The target is a carrier domain-containing protein from Chloroflexota, and the sequence used may represent one domain of it.

Target sequence: MDYRESLRNYIQNDLLANQAGVNIGYDDDLLLSGLLNSLSVMRLVSHIQEYYRIEVPVEDVIIENFATVQALADYLKQRGI

The binder was an antibody Fv, with this starting sequence: VH: QVQLVQSGAEVKKPGSSVKVSCKASGYNFTNYALHWVRQAPGQGLEWMGWIDPELGVEQYNEKFKGRVTITADKSTSTAYMELSSLRSEDTAVYYCARLDEQGNYWGQGTTVTVSS VL: DIQMTQSPSSLSASVGDRVTITCKASQNIGIYLAWYQQKPGKAPKSLISSASNLQSGVPSRFSGSGSGTDFTLTISSLQPEDFATYFCQQQLLIYLTFGQGTKVEIK

Backbone model:
Amino acid sequence: MDYRESLRNYIQNDLLANQAGVNIGYDDDLLLSGLLNSLSVMRLVSHIQEYYRIEVPVEDVIIENFATVQALADYLKQRGI
Amino acid sequence: QVQLVQSGAEVKKPGSSVKVSCKASGYNFTNYALHWVRQAPGQGLEWMGWIDPELGVEQYNEKFKGRVTITADKSTSTAYMELSSLRSEDTAVYYCARLDEQGNYWGQGTTVTVSS
Amino acid sequence: DIQMTQSPSSLSASVGDRVTITCKASQNIGIYLAWYQQKPGKAPKSLISSASNLQSGVPSRFSGSGSGTDFTLTISSLQPEDFATYFCQQQLLIYLTFGQGTKVEIK
């Protein structure tokens, strides 16, 4: 399964559902662009833990892991899922 | 207007627990995270954790190692913070706060004193 | 987590002085930074959100600037009610951190 497409679909269709016409690419900046706010990041962490059945430690919730769909996918691969 | 009103001061023995309430008004309670922050006498501000009141999901500062529990009641727009196994160094003012890009709002604080 | 370092830890100033407080983040936080004022025995009072946005009811002598890792709070002409402790706080992600505070005292 391609983590990137699953993550993009959740972010685009659930977290950003109220923003018409949003189409995010795998390398689009999610955080520093202001596209995701802090509550959206909190909900993204919750989704990842529930859907992929992993624990995401607070210290892993950093820009390097969460800035893009690609970075999130790389993080999940590092976690061995 | 956003308002966060906390429960009154508490005096506790070491080893006991405290539960502080925070009633929110003036905004849609489930649309914003609610944070807990404490301040020991003469010290800076220390973030304890947050809750998503819609989903009931929380995150905690690892420093508190399972001693803190944050909950929310959507029907009363009230958040709670419970700190267990109290020690003298837990003597502090405890604040609830709505901290986000839309604005920052603080409760009045609840003094918790832990003494034998 | 993201470390927030304020400078200076304290300063002495006179009414009318221009006061500058800096805050440095250990990594890029964009504009997700808040400034607070706190007086003894009181809850923190919100001054600035999103690095530069003045909160409603805050006097225009307060201003915030910066982005990325380096941020500044400026008080253009210090007033008697401005003697307090000032905190910065990052809000980029779910693990929030505060600067250690800057105490502004009467010279």

The site combined helical residues, including Ser38, Leu39, Val41, Met42, Arg43, Ser46, Val58 and Ile63, with loop residues such as Leu31, Leu32, Asn37, Val61 and Ile62. Heavy- and light-chain residues carry the prefixes H: and L:, and target residues have none. Numbering is sequential along each chain. All structures were predicted, and every outcome was computed from them rather than measured.

## Trial 1: L:Ile29

L:Ile29, a CDR-L1 residue grazing Leu32, was swapped to Tyr. Predicted binding was essentially unchanged, so the starting design remained the current lead. The ring reached Leu32 no better. Elsewhere, new heavy-chain contacts with Val58 and Glu55 may have offset the loss of a hydrogen bond from L:Tyr32 to the Leu31 backbone.

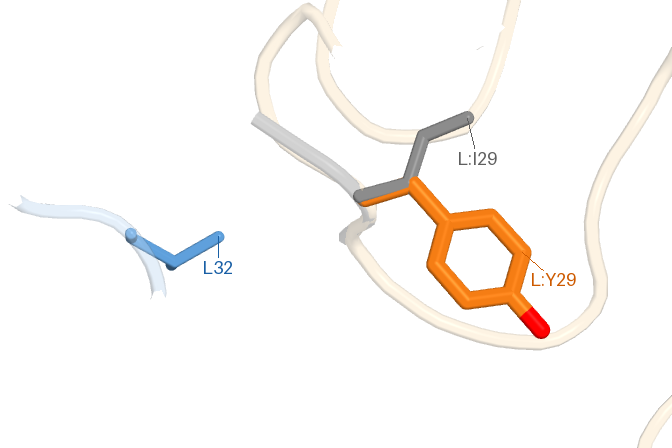
L:Ile29 to Tyr beside Leu32, with the old side chain gray, the new one orange and the target blue. These views use one predicted model apiece and draw its polar contacts as dashes; the description keeps to bonds found in a majority of the models.

## Trial 2: H:Asn31 and L:Gly30

This trial paired H:Asn31 to Val in CDR-H1 with L:Gly30 to Asn in CDR-L1. The original residues only brushed Leu39 and Leu32, respectively. The pair was expected to hurt binding and was dropped. H:Val31 stayed peripheral, while L:Asn30 packed against Leu32 and hydrogen-bonded to its backbone. Burying an amide beside leucine may have been costly, but neither swap was tested alone.

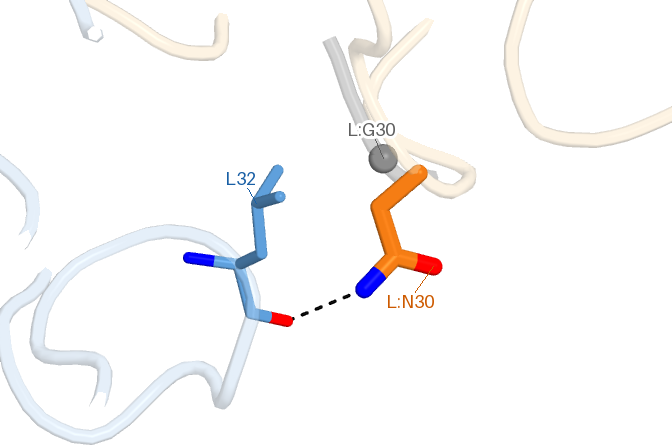
L:Gly30 to Asn, shown with Leu32.

## Trial 3: H:Leu55 and L:Gly30

H:Leu55, which lay against Arg43 from CDR-H2, became Tyr, and L:Gly30, at the edge of Leu32, became Leu. These swaps were expected to help, and the variant became the current lead. H:Tyr55 kept the Arg43 contact, and L:Leu30 settled against Leu31, Leu32 and Ile63. Covering this hydrophobic patch, where glycine had offered no side chain, was a plausible source of the gain.

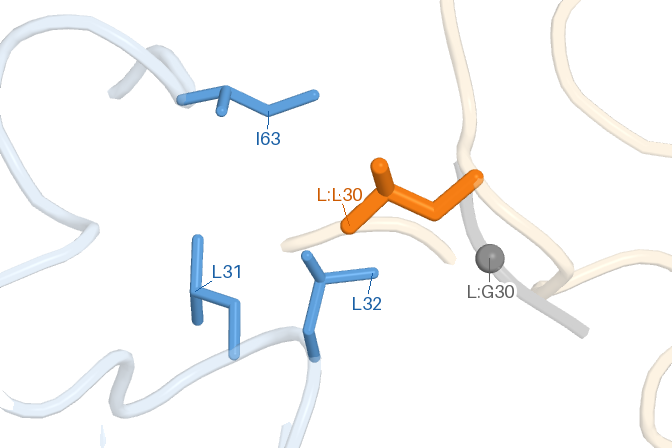
L:Gly30 to Leu, shown with Leu31, Leu32 and Ile63.

## Trial 4: H:Glu58

In CDR-H2, H:Glu58 made only glancing contact with Met42 and was changed to Thr. No real change in binding was expected, and the swap was not kept. Threonine was equally remote, suggesting that the charge here mattered little.

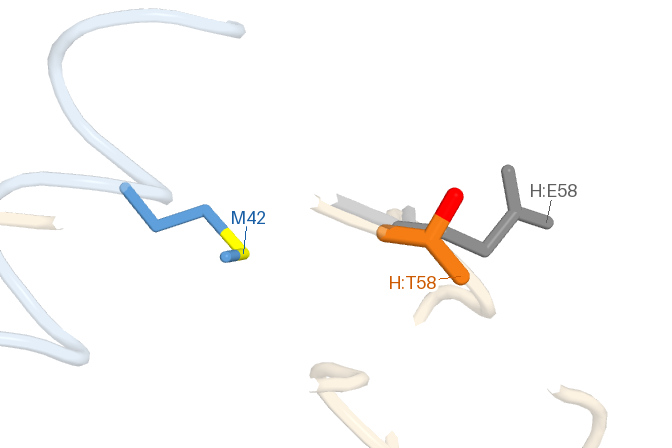
H:Glu58 to Thr, shown with Met42.

## Trial 5: L:Ile94 and L:Tyr95

The swaps were L:Ile94 to Lys and L:Tyr95 to Arg, both in CDR-L3. The isoleucine had rested on Val41, Met42 and Val61, and the tyrosine had skimmed Val58. Together they were expected to hurt binding severely and were discarded. The complex could no longer be modelled reliably, probably because this nonpolar surface could not compensate for burying positive charges.

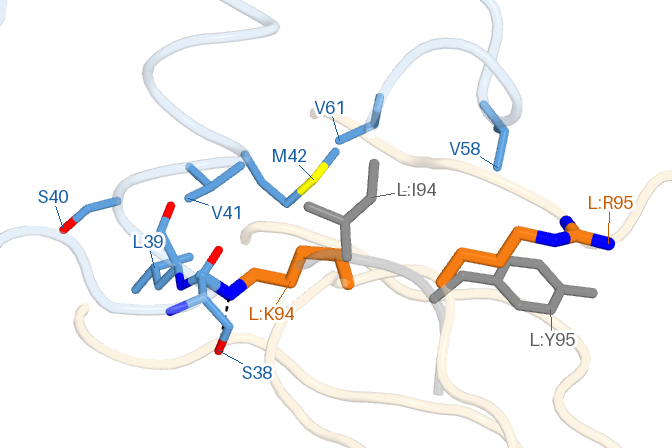
L:Ile94 to Lys and L:Tyr95 to Arg, with target residues including Val41, Met42, Val58 and Val61.

## Trial 6: H:Asp52

H:Asp52 in CDR-H2, which packed against Leu39 and Arg43 and formed a salt bridge with the latter, was lengthened to Glu. This was expected to hurt greatly, and aspartate stayed. Glutamate retained those interactions, but H:Trp50 lost Ser38 and Leu39, and H:Val57 moved from Met42 to Ser46. The extra methylene apparently preserved the salt bridge at the expense of neighboring packing.

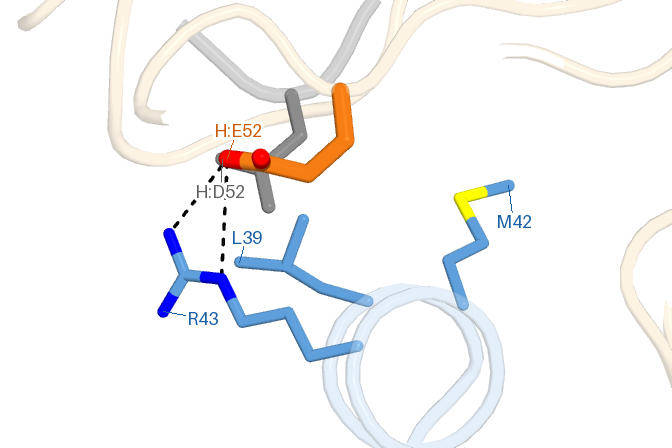
H:Asp52 to Glu, shown with Leu39, Met42 and Arg43.

## Trial 7: L:Tyr32

L:Tyr32 in CDR-L1, hydrogen-bonded to the Leu31 backbone, was replaced by Phe. The expected effect was neutral, leaving the current lead in place. Phenylalanine packed on Leu31 instead, and L:Ile31 picked up Leu32, so nonpolar contact seemed able to substitute for the hydrogen bond.

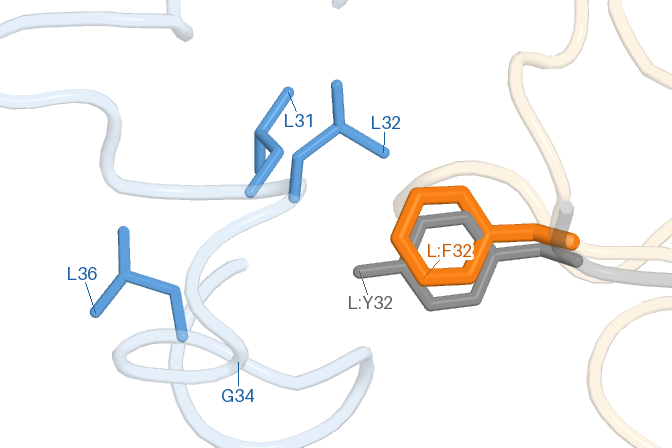
L:Tyr32 to Phe, shown with Leu31, Leu32, Gly34 and Leu36.

## Trial 8: H:Tyr55 and L:Leu30

H:Tyr55, lying on Arg43, was returned to Leu, while L:Leu30, on Leu31, Leu32 and Ile63, became Ile. Binding was expected to stay about level, and neither swap was adopted. Both replacements kept the same partners. Because this variant matched the current lead without H:Tyr55, the earlier gain probably came mainly from an aliphatic side chain at L:30.

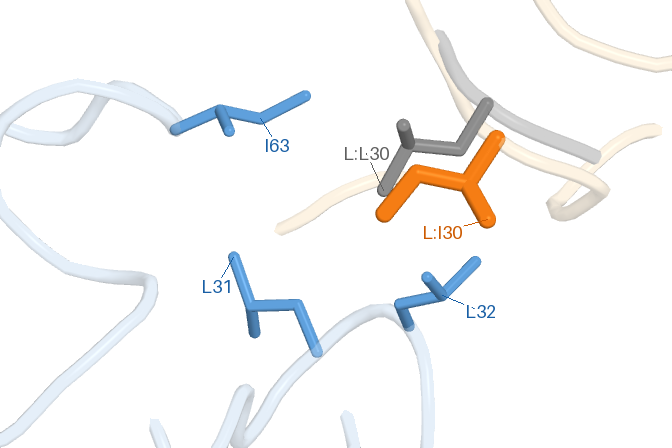
L:Leu30 to Ile, shown with Leu31, Leu32 and Ile63.

## Trial 9: H:Thr30 and L:Tyr95

H:Thr30 to Trp in CDR-H1 accompanied L:Tyr95 to Phe. The threonine backbone had hydrogen-bonded to Arg43, and the tyrosine had lightly touched Val58. The combination was expected to hurt and was set aside. The backbone bond survived, but tryptophan added no packing and L:Phe95 had no consistent target contact. These small differences did not establish which swap was responsible.

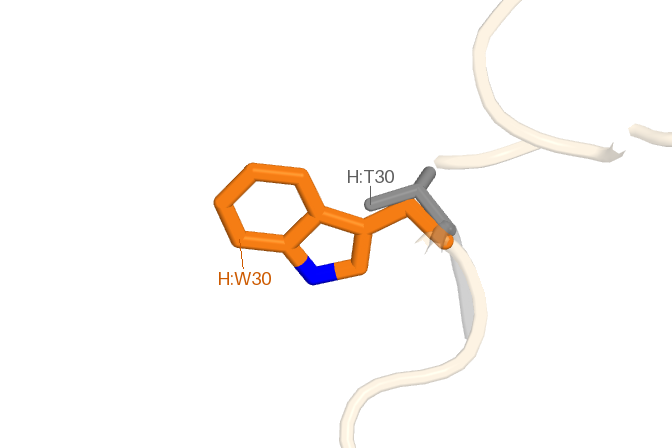
H:Thr30 to Trp, with no target residue near enough to be drawn.

## Trial 10: H:Asp52 and L:Tyr32

H:Asp52, the salt-bridge partner of Arg43, became Ser, and L:Tyr32, bonded to the Leu31 backbone, became Arg. The variant was rejected because the swaps were expected to hurt. The binder shifted, leaving H:Ser52 just within reach of Ser46, while L:Arg32 met Asn37 and hydrogen-bonded to the Leu36 backbone. These contacts apparently did not repay the loss of the salt bridge, the H:Thr30 hydrogen bond and H:Trp50 packing on Ser38 and Leu39.

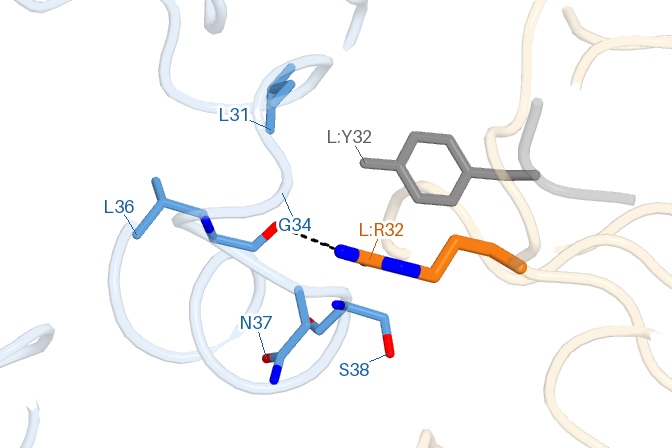
L:Tyr32 to Arg, shown with Leu31, Gly34, Leu36, Asn37 and Ser38.

## Trial 11: H:Tyr32 and H:Asp52

Here H:Tyr32, a CDR-H1 residue grazing Leu39, was swapped to Arg, together with H:Asp52 to Ser at the Arg43 salt bridge. The pair was expected to hurt badly and went no further. No dependable binding orientation emerged. Removing an acid while adding a base may have made this region unfavorable to Arg43.

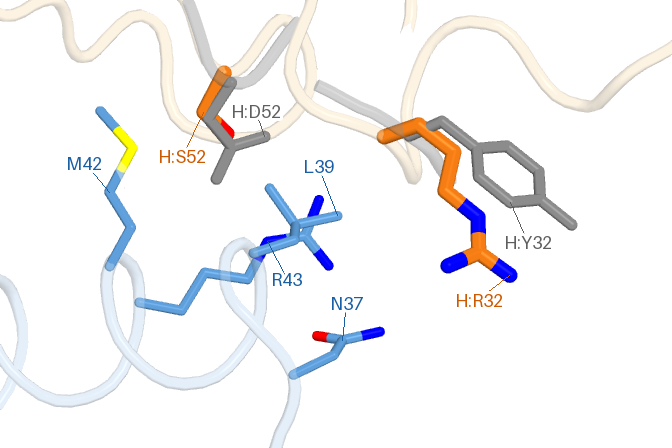
H:Asp52 to Ser and H:Tyr32 to Arg, overlaid on the earlier pose with Asn37, Leu39, Met42 and Arg43.

## Trial 12: H:Val57

H:Val57, which rested on Met42 from CDR-H2, was trimmed to Ala. This was expected to make little difference, and valine was retained. Alanine still reached Met42, implying that the valine branches contributed little.

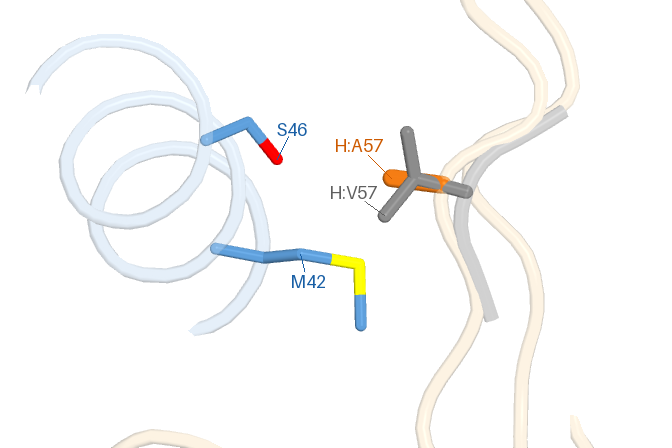
H:Val57 to Ala, shown with Met42 and Ser46.

## Trial 13: H:Ala33

In CDR-H1, H:Ala33 lay at the fringe of Leu39 and was changed to Gly. The swap was expected to help and entered the current lead. Glycine remained marginal to Leu39, while L:Ile94 gained Val58. Removing the methyl group may have let the binder settle better, although the local contacts did not explain the improvement.

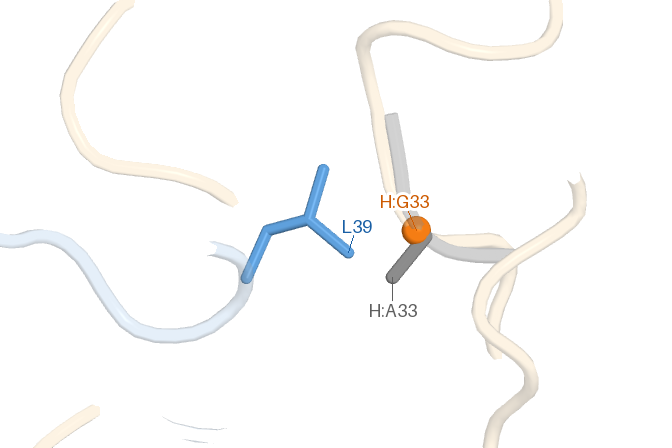
H:Ala33 to Gly, shown with Leu39.

## Trial 14: L:Leu30 and L:Ile94

L:Leu30, covering Leu31, Leu32 and Ile63, became Ile, and L:Ile94, covering Val41, Met42, Val58 and Val61, became Phe. Expected to hurt substantially, the swaps were not carried forward. L:Phe94 traded Val58 for Ser38, L:Ile30 held only Leu32, H:Thr30 lost its bond to Arg43, and H:Glu62 approached the like-charged Glu59. Since L:Ile30 had been tolerated in trial 8, the bulky ring was the likelier cause.

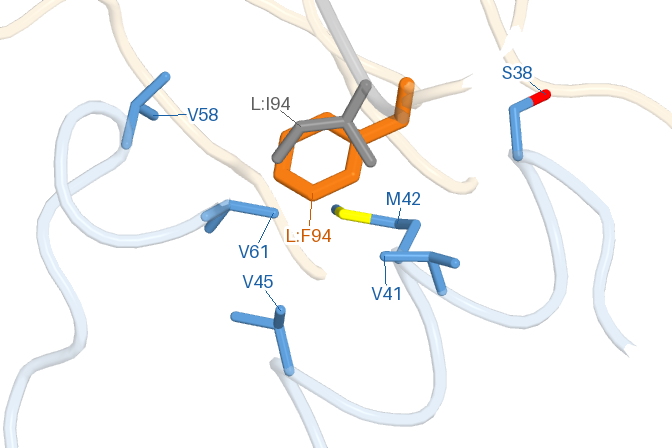
L:Ile94 to Phe, shown with Ser38, Val41, Met42, Val45, Val58 and Val61.

## Trial 15: H:Gly33 and H:Trp50

This trial combined H:Gly33 to Phe, near Leu39, with H:Trp50 to His, where the CDR-H2 indole had spanned Ser38, Leu39 and Met42. The changes were expected to hurt markedly, and the current lead stood. In a shifted pose, H:Phe33 contacted Leu39, Met42 and Arg43, H:His50 kept only Met42, and H:Asp52 lost its packing. The new ring may have wedged the binder aside while histidine covered too little surface.

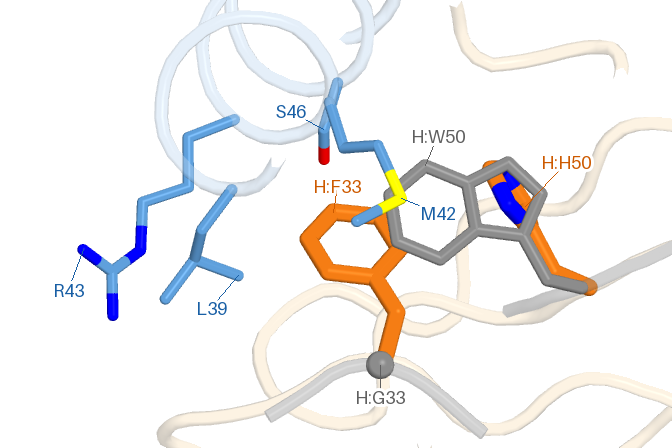
H:Trp50 to His and H:Gly33 to Phe, with the old binder overlaid on the new pose beside Leu39, Met42, Arg43 and Ser46.

## Trial 16: H:Ile51 and L:Leu30

H:Ile51, a CDR-H2 residue brushing Met42, became Arg, and L:Leu30, on the Leu31, Leu32 and Ile63 patch, became Tyr. This pair was expected to hurt heavily and was abandoned. L:Tyr30 kept Ile63 and hydrogen-bonded to Glu64 but left both leucines, while H:Arg51 gained nothing. Tyrosine may have been too long for the patch, and arginine may also have disturbed its own loop.

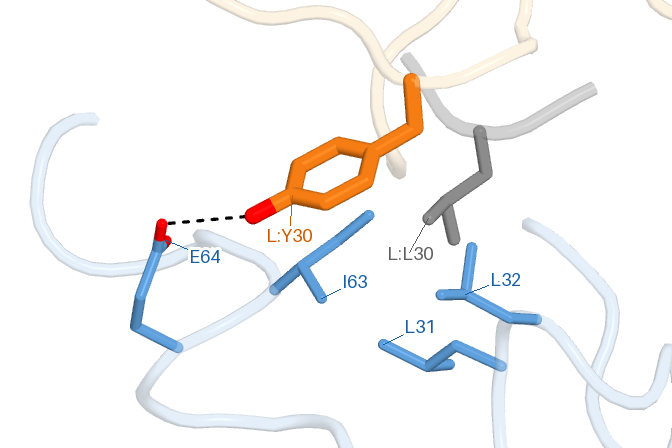
L:Leu30 to Tyr, shown with Leu31, Leu32, Ile63 and Glu64.

## Trial 17: H:Val57 and L:Leu96

H:Val57, on Met42, was swapped to Leu, and L:Leu96, a CDR-L3 residue without a stable target contact, to Tyr. Both joined the current lead, as together they were expected to help. H:Leu57 extended across Met42, Arg43 and Ser46. L:Tyr96 packed against Ser38 and hydrogen-bonded to it, while the L:Gln91 backbone bond to that serine disappeared. Longer reach plausibly helped at either position, but their contributions were not separated.

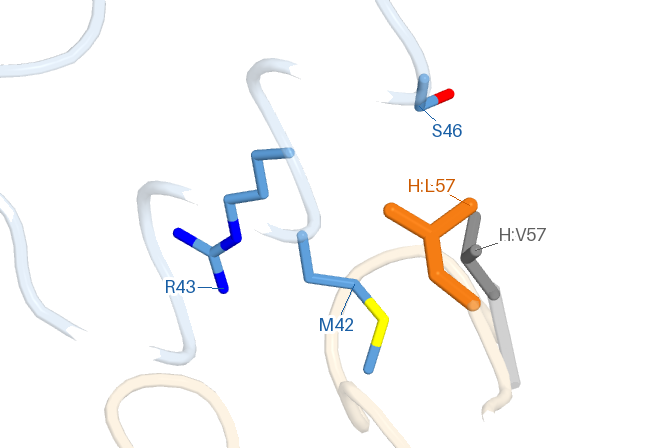
H:Val57 to Leu, shown with Met42, Arg43 and Ser46.

## Trial 18: H:Tyr32 and H:Asp52

H:Tyr32, at the margin of Leu39, became Phe, and H:Asp52, packed on Leu39 and paired with Arg43, became Ser. The swaps were expected to hurt, so neither was kept. Both new residues were peripheral. H:Tyr55 gained a hydrogen bond to Arg43, but the salt bridge and the H:Thr30 bond were lost. As in the other H:Ser52 variants, the missing acid was a likely contributor.

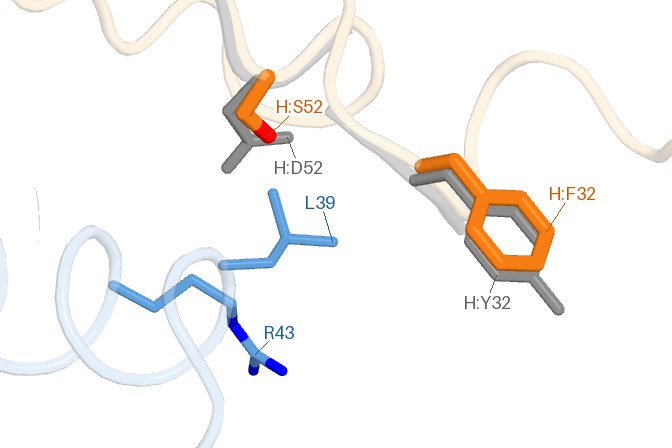
H:Asp52 to Ser and H:Tyr32 to Phe, shown with Leu39 and Arg43.

## The final design

The best design came from trial 17 and differed from the start by H:Gly33, H:Tyr55, H:Leu57, L:Leu30 and L:Tyr96. Its interface was modelled with confidence, and it was expected to bind far better than the starting antibody.

Final sequence: VH: QVQLVQSGAEVKKPGSSVKVSCKASGYNFTNYGLHWVRQAPGQGLEWMGWIDPEYGLEQYNEKFKGRVTITADKSTSTAYMELSSLRSEDTAVYYCARLDEQGNYWGQGTTVTVSS VL: DIQMTQSPSSLSASVGDRVTITCKASQNILIYLAWYQQKPGKAPKSLISSASNLQSGVPSRFSGSGSGTDFTLTISSLQPEDFATYFCQQQLLIYYTFGQGTKVEIK

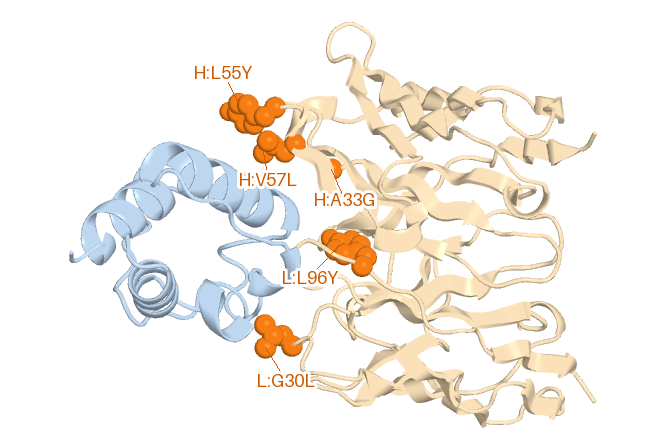
The final complex, with the target pale blue, the binder pale orange and the side chains that differ from the start as orange spheres.

## What the predictions favored

The predictions favored medium-sized aliphatic side chains on the target's hydrophobic patches: Leu or Ile at L:30 against Leu31, Leu32 and Ile63, and Ile at L:94 against Val41, Met42, Val58 and Val61. L:Leu92 and L:Leu93 added neighboring coverage, and either Tyr or Phe served at L:32.

Along the Ser38 to Ser46 stretch, they favored the short acid H:Asp52 opposite Arg43, the broad ring of H:Trp50, glycine at H:33, and H:Leu57 together with L:Tyr96. Hydrogen bonds from the H:Thr30 backbone to Arg43 and from H:Glu101 to Asn37 completed this region.

They disfavored lengthening H:Asp52 and, in paired swaps, removing its charge, placing positive charges at L:94 and L:95, or putting aromatic rings at L:30, L:94 or H:33. New hydrogen bonds did not rescue variants that had lost established packing.